User: The target is ubiquinone/menaquinone biosynthesis C-methylase UbiE from Actinomycetes.

Target sequence: MIDPIPLHVERAAALPGVTAVAGDARRLPYPDAVMDAVLLLGPLYHLGERADRVRALREARRVVRPGGPVAAATINRHAATLGTICLGHYLREPERRAARSAAADGFMLSPGAGFTAYFHDPDEVPGEFADAGLPDPVRYGVEGAFWLYGDMDDWLDDPWRRSLVLDAQRSMETEPTLLGVSGHMLTVGVADG

Starting minibinder: MYKVLLVMQDKEGPASQRFINKNGEEVFSVTVDPSDVPTLVEVTLTDDDDDDFLENVPEHLFR

Predicted complex (target, then binder):
Amino acid sequence: MIDPIPLHVERAAALPGVTAVAGDARRLPYPDAVMDAVLLLGPLYHLGERADRVRALREARRVVRPGGPVAAATINRHAATLGTICLGHYLREPERRAARSAAADGFMLSPGAGFTAYFHDPDEVPGEFADAGLPDPVRYGVEGAFWLYGDMDDWLDDPWRRSLVLDAQRSMETEPTLLGVSGHMLTVGVADG
Amino acid sequence: MYKVLLVMQDKEGPASQRFINKNGEEVFSVTVDPSDVPTLVEVTLTDDDDDDFLENVPEHLFR
């Protein structure tokens, strides 16, 4: 087993045990059906081959108890274009080229680093879940359109305004016409018992 | 008791996840360093945590 990775844990209240180790999403070092839920928060961004993403989802399904949820985060196809325009970075040719690469085929090729992330077409995600044995998943827009608003930090810095914006997104998070404008999507499937 | 596995990775920067109960209070948060390799984080939740946590996972992951 690889040595534990440094982990920063912050809490409002004490919780029993948190442990962390390095691993591979495509080969999880756990027995079948030992987790109540599995959340893939980032590995699918970094698996450029569809077969590898399906393998990671299949491993999550194997490890979760029957009837348990598997959730996976993905980055939406056009998020790089939208984000780099909002930040003014689309004026810079290397950043514009990287954003265009992600928009074209999902592969973000960052200057000097090569492939850094896969940006999913929102419509391909359910097929990847289904092929992993997680049929009929639900897709949720994480940020919705709100990440594109110039004054969103002002809303999020005030507890009352923050709660209103989060309630608004929650009311729209499954609208089909709004999924793709979100920066991230969270897709949730249930392991059949 | 609920055992949750978080498989976290971001090659470009730290990966973070906050968990917020139904009263809007943060239960805990996890941050891992940037890595080319996923970090496997096991979290055990107690009876003091909301039993609805698993049903509210999408809402807890919002931002």
């Amino acid at each position: 087993m690889i040595d534990p990775i440094p982990l920063h844990v912050e809490r409002a209240a004490a919780l029993p045990g948190v442990t962390a180790v390095a691993g591979d999403a495509r080969r999880l070092p756990y027995p079948d059906a030992v987790m109540d839920a599995v959340l893939l928060l980032g590995p699918l961004y970094h698996l450029g081959e569809r077969a590898d993403r399906v393998r990671a989802l299949r491993e999550a399904r194997r490890v979760v108890r029957p009837g348990g949820p598997v959730a996976a985060a993905t980055i939406n196809r056009h998020a790089a274009t939208l984000g780099t325009i909002c930040l003014g970075h689309y004026l810079r040719e290397p950043e514009r080229r990287a954003a265009r690469s992600a928009a074209a085929d999902g592969f973000m090729l960052s200057p000097g680093a090569g492939f850094t992330a896969y940006f999913h077409d929102p419509d391909e995600v359910p097929g990847e879940f289904a092929d992993a044995g997680l049929p009929d998943p639900v897709r949720y827009g994480v940020e919705g359109a709100f990440w594109l608003y110039g004054d969103m930090d002002d809303w999020l810095d005030d507890p009352w305004r923050r709660s209103l914006v989060l309630d608004a997104q929650r009311s729209m998070e499954t609208e089909p016409t709004l999924l793709g404008v979100s920066g991230h999507m969270l897709t949730v499937g249930v392991a059949d018992g | 008791m609920y055992k949750v596995l978080l498989v976290m990775q971001d090659k470009e920067g730290p990966a973070s996840q906050r968990f917020i109960n139904k009263n809007g209070e943060e239960v805990f948060s996890v941050t891992v360093d940037p890595s080319d390799v996923p970090t496997l984080v096991e979290v055990t939740l107690t009876d003091d945590d909301d039993d609805d946590f698993l049903e509210n996972v999408p809402e807890h992951l919002f931002r």

Expert: All structures and binding outcomes here are computed predictions, not laboratory measurements.

User: What happens to binding in the L5Y/E12Q mutant?

Expert: Binder Leu5 rests against the target's Tyr30, Met35 and Val38, and binder Glu12 against its Thr116. Predicted binding drops sharply, so the starting design remains the parent. No reliable pose emerges, leaving the cause uncertain.

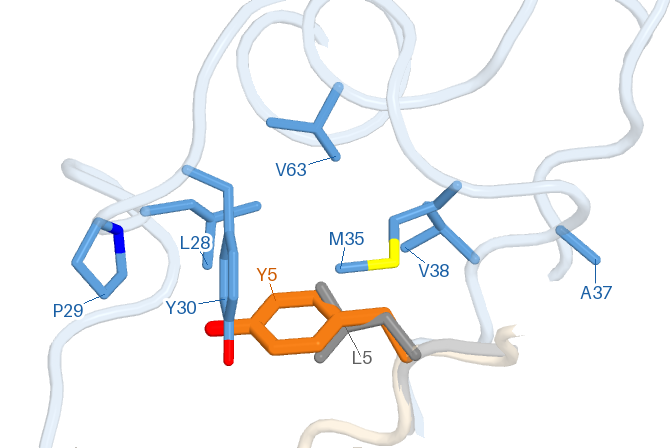
L5Y, with the old side chain gray, the new one orange, and target residues including Tyr30, Met35 and Val38 blue. Each close-up shows one of several predicted models, with close polar atoms joined by dashes; the text goes by what most predictions agree on, which may be fewer bonds.

User: Would K11L/E12I help or hurt the interaction?

Expert: In this binder loop, Lys11 touches target His46 and hydrogen-bonds to it through the backbone, while Glu12 meets target Thr116. The pair is predicted to hurt. Leu11 moves to target Tyr45 and Ala117, and Ile12 finds no lasting partner, suggesting that the loop loses its anchors.

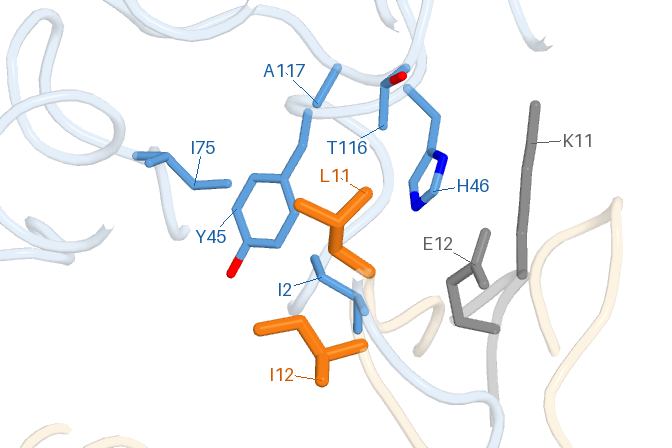
K11L/E12I near target Tyr45, His46 and Thr116, with the old binder overlaid on the new pose.

User: Consider Q9I/E42R. Does it raise, lower or preserve binding?

Expert: On the binder's strands, Gln9 touches target Pro43 and His46, and Glu42 touches target Tyr30 and Met35. The pair lowers predicted binding. Ile9 adds target Gly42, but Arg42 leaves target Tyr30 and the binder loop loses its hydrogen bond to target His46. Either substitution could be responsible.

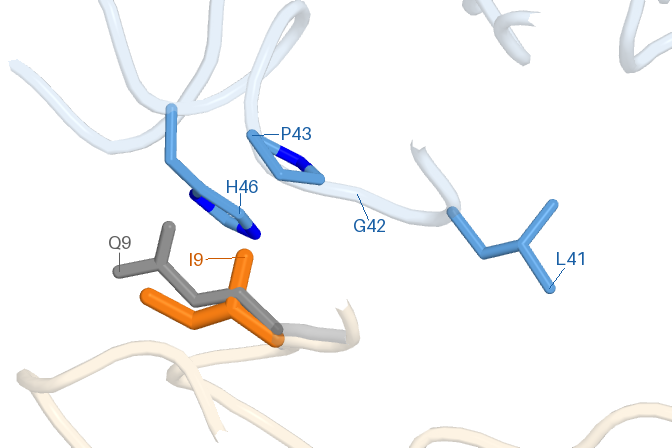
Q9I beside target Gly42, Pro43 and His46.

User: What happens with V7W/K11T?

Expert: Val7, in the binder's first strand, sits against target Leu40 and Pro43, and Lys11 holds target His46. Computed binding falls steeply. Trp7 also reaches target Ala25, Leu28 and Ala56, while Thr11 loses the loop's hydrogen bond. Crowding or a looser loop may outweigh the added contact.

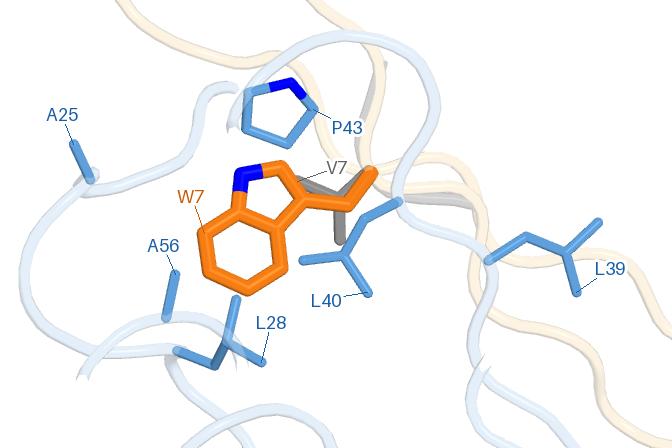
V7W among target Ala25, Leu28, Leu40 and Ala56.

User: Would Y2K help or hurt?

Expert: Tyr2, in the same binder strand, touches target Asp36. The prediction is neither, really, so the parent stays. Lys2 keeps that contact, with no apparent benefit from the opposite charges.

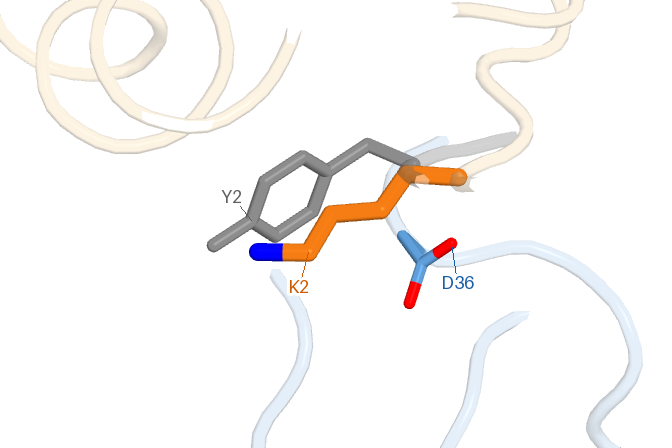
Y2K beside target Asp36.

User: Consider Y2K/P58L. Does it raise, lower or preserve binding?

Expert: Binder Tyr2 meets target Asp36, and Pro58, in the binder's second helix, lies against target Tyr140 and Leu186. Predicted binding is preserved, and the parent is unchanged. Lys2 keeps its partner but nears the target's positive Arg65, while Leu58 only grazes target Leu186.

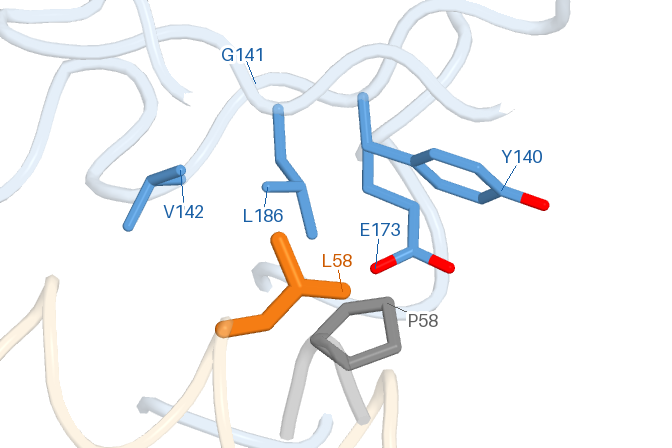
P58L near target Tyr140 and Leu186, with the old binder overlaid on the new pose.

User: What happens with L61P/F62G?

Expert: In that helix, Leu61 contacts target Leu41 and Leu186, and Phe62 contacts target Val142, Glu143, Leu166 and Gln169. Binding is expected to stay put, and the parent is kept. Pro61 meets target Glu143, Gly62 skims target Leu156, and binder Glu59 loses its salt bridge to target Arg170. This end of the helix may contribute less than its contacts suggest.

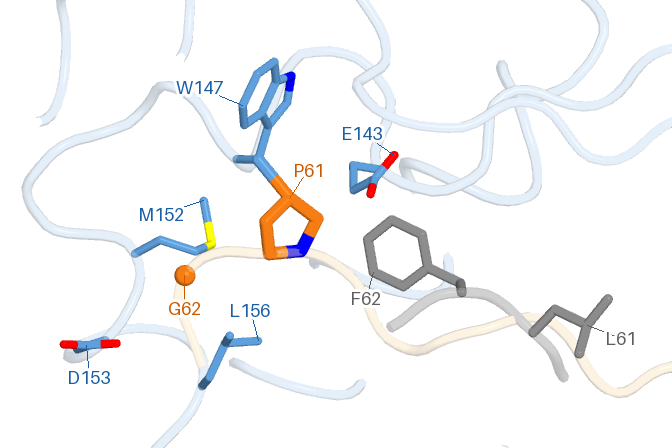
L61P/F62G near target Glu143 and Leu156, with the old binder overlaid on the new pose.

User: Would Y2K/Q17L help or hurt?

Expert: Binder Tyr2 touches target Asp36, and Gln17, in the binder's second strand, touches target Leu41. The pair is predicted to help and becomes the parent. Lys2 keeps its contact and Leu17 only brushes target Leu41, so contacts don't explain the gain. Since Y2K alone is neutral, Q17L probably matters, at least alongside it.

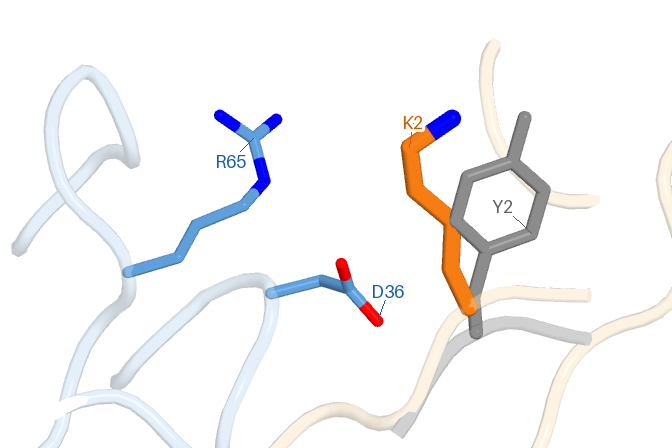
Y2K with target Asp36 and Arg65.

User: Consider K11G. Does binding rise, fall or hold?

Expert: Binder Lys11 still rests on target His46 and hydrogen-bonds to it. Modelled binding falls. Gly11 loses the bond and most of the contact, perhaps because glycine lacks a side chain and makes the loop more flexible.

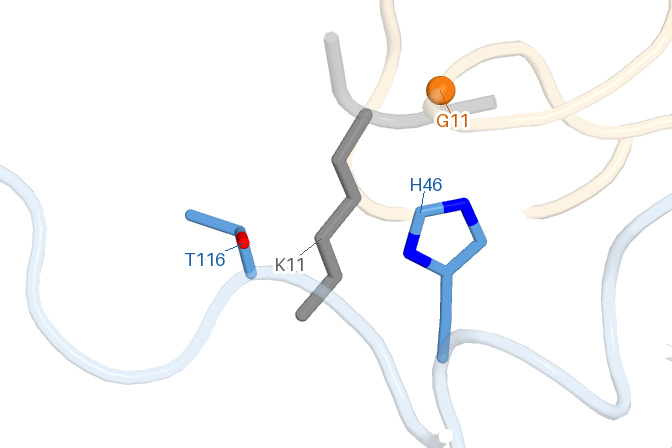
K11G near target His46 and Thr116.

User: What happens with L5I/V32M?

Expert: Binder Leu5 nestles against target Tyr30, Met35 and Val38, and Val32, in the binder's third strand, meets target Val9. Predicted binding goes down. Ile5 keeps the same partners, while Met32 leaves target Val9 and hardly reaches target Leu7. That loss or isoleucine's different branching could be the cost.

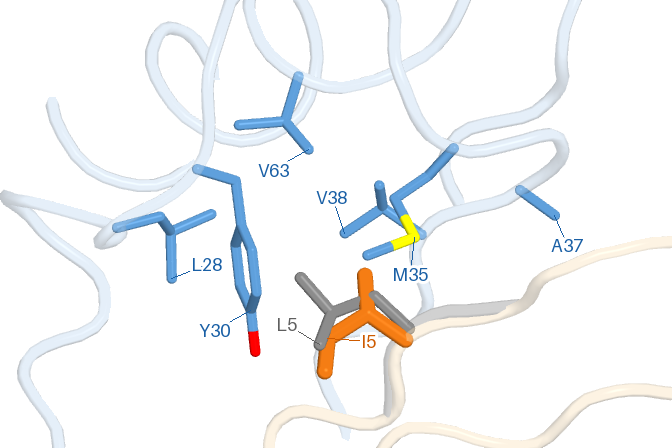
L5I among target Tyr30, Met35 and Val38.

User: Would F28A/F62R help or hurt?

Expert: Binder Phe28, in the third strand, has no consistent target contact here, while Phe62 touches target Glu143, Phe146, Leu156, Leu166 and Gln169. The pair is predicted to hurt badly. The pose shifts, and neither new residue settles on the target. Glycine at binder position 62 is tolerated in L61P/F62G, so losing that ring seems an incomplete explanation. Arginine may suit the largely hydrophobic patch poorly, or Phe28 may support the binder's fold.

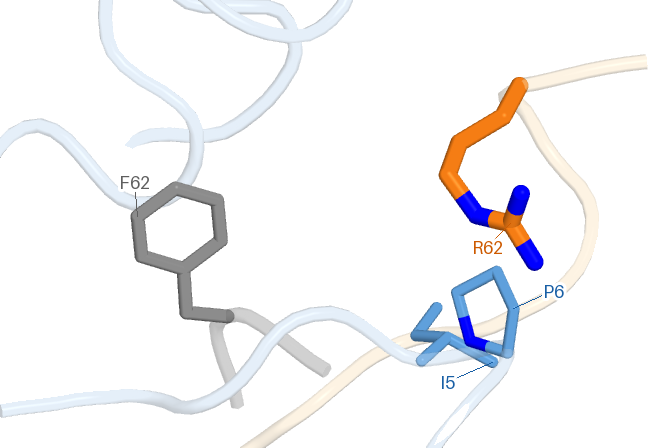
F62R with target Ile5 and Pro6, the old binder overlaid on the new pose.

User: Consider K11N/E12H. Does it raise, lower or preserve binding?

Expert: Binder Lys11 and Glu12 contact target His46 and Thr116, respectively. The pair lowers computed binding. Both new residues keep those partners, but the backbone hydrogen bond to target His46 disappears again, a plausible cause.

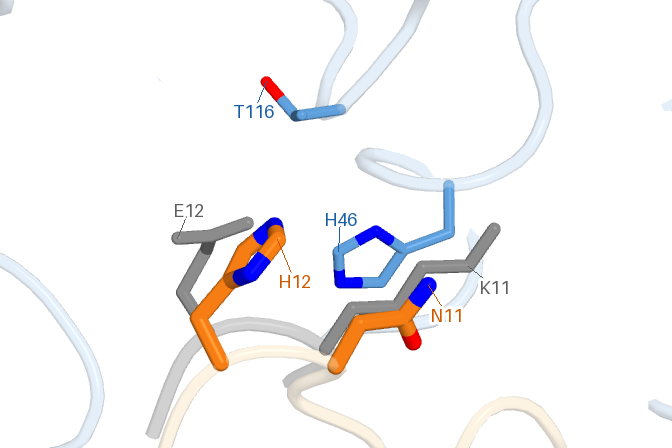
K11N/E12H beside target His46 and Thr116.

User: What happens with V7I?

Expert: Binder Val7 touches target Leu40 and Pro43 and pairs with the backbone of target Leu39 and Leu41. Predicted binding stays about level, so the parent stands. Ile7 keeps all this and adds target Leu28 and Val38, suggesting room for a little more bulk but no reward.

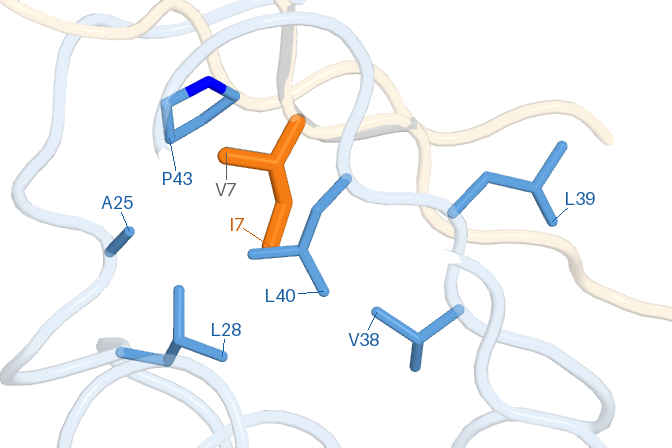
V7I among target Leu28, Val38, Leu40 and Pro43.

User: Would P38H/L40I help or hurt?

Expert: Binder loop residue Pro38 touches target Asp24 and Pro43, and Leu40, in the binder's fourth strand, lies across target Val21, Gly23, Leu28, Pro29 and Tyr30. The pair is expected to hurt greatly. His38 adds a hydrogen bond to the backbone of target Ala25, while Ile40 keeps its backbone bond to target Val21 but no longer nestles against it. Losing proline's rigidity or leucine's shape may disturb the fit.

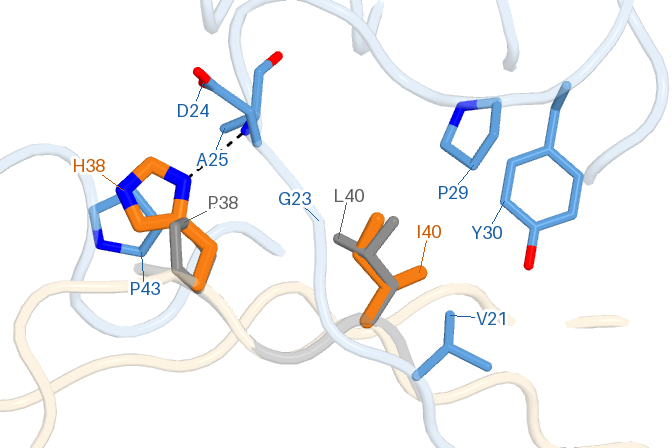
P38H/L40I near target Val21, Asp24, Ala25 and Tyr30.

User: Consider P58L on this parent. Does binding rise, fall or hold?

Expert: Binder Pro58 rests on target Tyr140 and Leu186. Predicted binding falls. Leu58 keeps both partners, but hydrogen bonds elsewhere to target Tyr30 and Arg170 vanish. Since Y2K/P58L is neutral on the starting design, the cost seems to depend on the surrounding sequence.

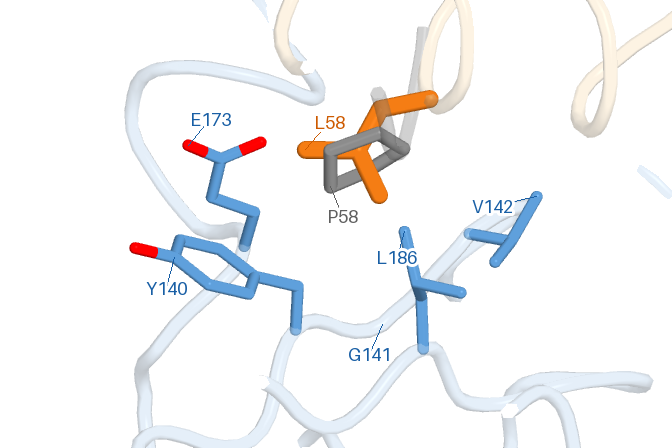
P58L beside target Tyr140 and Leu186.

User: What happens with D50F?

Expert: Asp50, in the binder's first helix, has no stable contact with the target. Predicted binding goes up substantially, and this mutant becomes the parent. Phe50 lies against target Asp36 and Ala37, binder Lys3 gains a backbone hydrogen bond to that alanine, and binder Leu54 reaches target Pro69. The ring probably buttresses the strand pairing, and removing a negative charge near target Asp36 may also help.

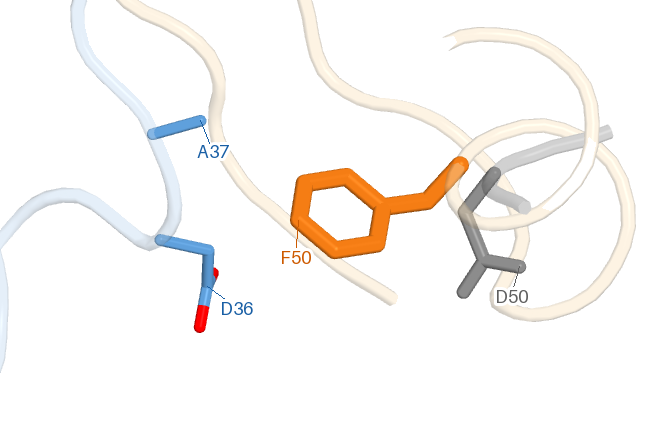
D50F beside target Asp36 and Ala37.

User: Would L5W/F28Y help or hurt?

Expert: Binder Leu5 contacts target Tyr30, Met35 and Val38, while Phe28 just grazes target Val18. The pair is predicted to hurt severely. Trp5 spreads onto target Leu28, Pro29 and Val63, and Tyr28 meets target Leu15, but the binder's fourth strand gives up contacts with target Leu28 and Tyr30. Tryptophan may crowd that strand, though its effect isn't isolated.

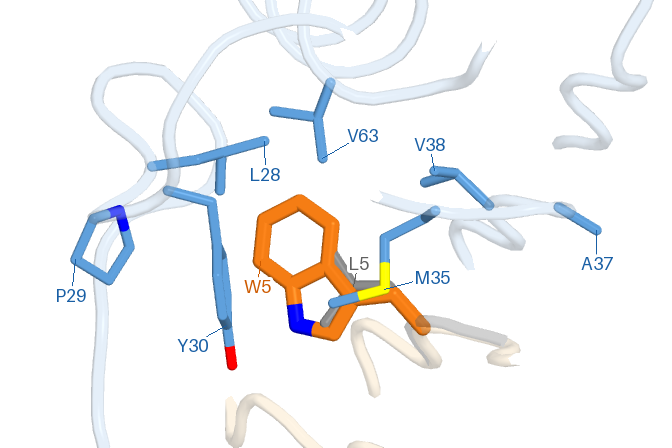
L5W among target Leu28, Tyr30, Met35 and Val63.

User: Which design is best overall?

Expert: The one carrying Y2K/Q17L/D50F, with far better predicted binding than the start: MKKVLLVMQDKEGPASLRFINKNGEEVFSVTVDPSDVPTLVEVTLTDDDFDDFLENVPEHLFR

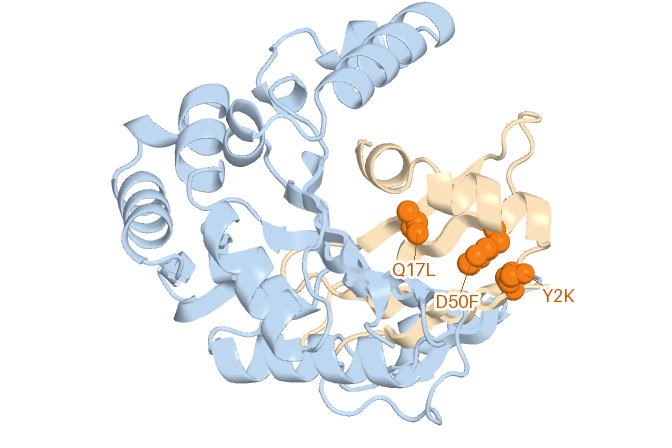
The final complex, with the target pale blue, the binder pale orange and the Y2K/Q17L/D50F side chains as orange spheres.

User: What does this target want from a binder?

Expert: The predictions favor backbone pairing through the binder's first and fourth strands, supported by aliphatic side chains: leucine at binder positions 5 and 40, and valine or isoleucine at 7. They favor keeping binder Lys11 against target His46 and, on evidence from paired substitutions only, binder Gln9, Glu12, Pro38 and Glu42. Phenylalanine at binder position 50 brings the clearest predicted gain, and leucine at 17 appears useful alongside lysine at 2. In that setting binder Pro58 is worth retaining.

Mutants with large aromatics at binder positions 5 or 7, or arginine at 62, fare much worse in the predictions, though each carries a second substitution. These are best avoided, as are changes that cost the hydrogen bond to target His46. Extra contact appears most useful where it adds a new surface without disturbing the paired strands.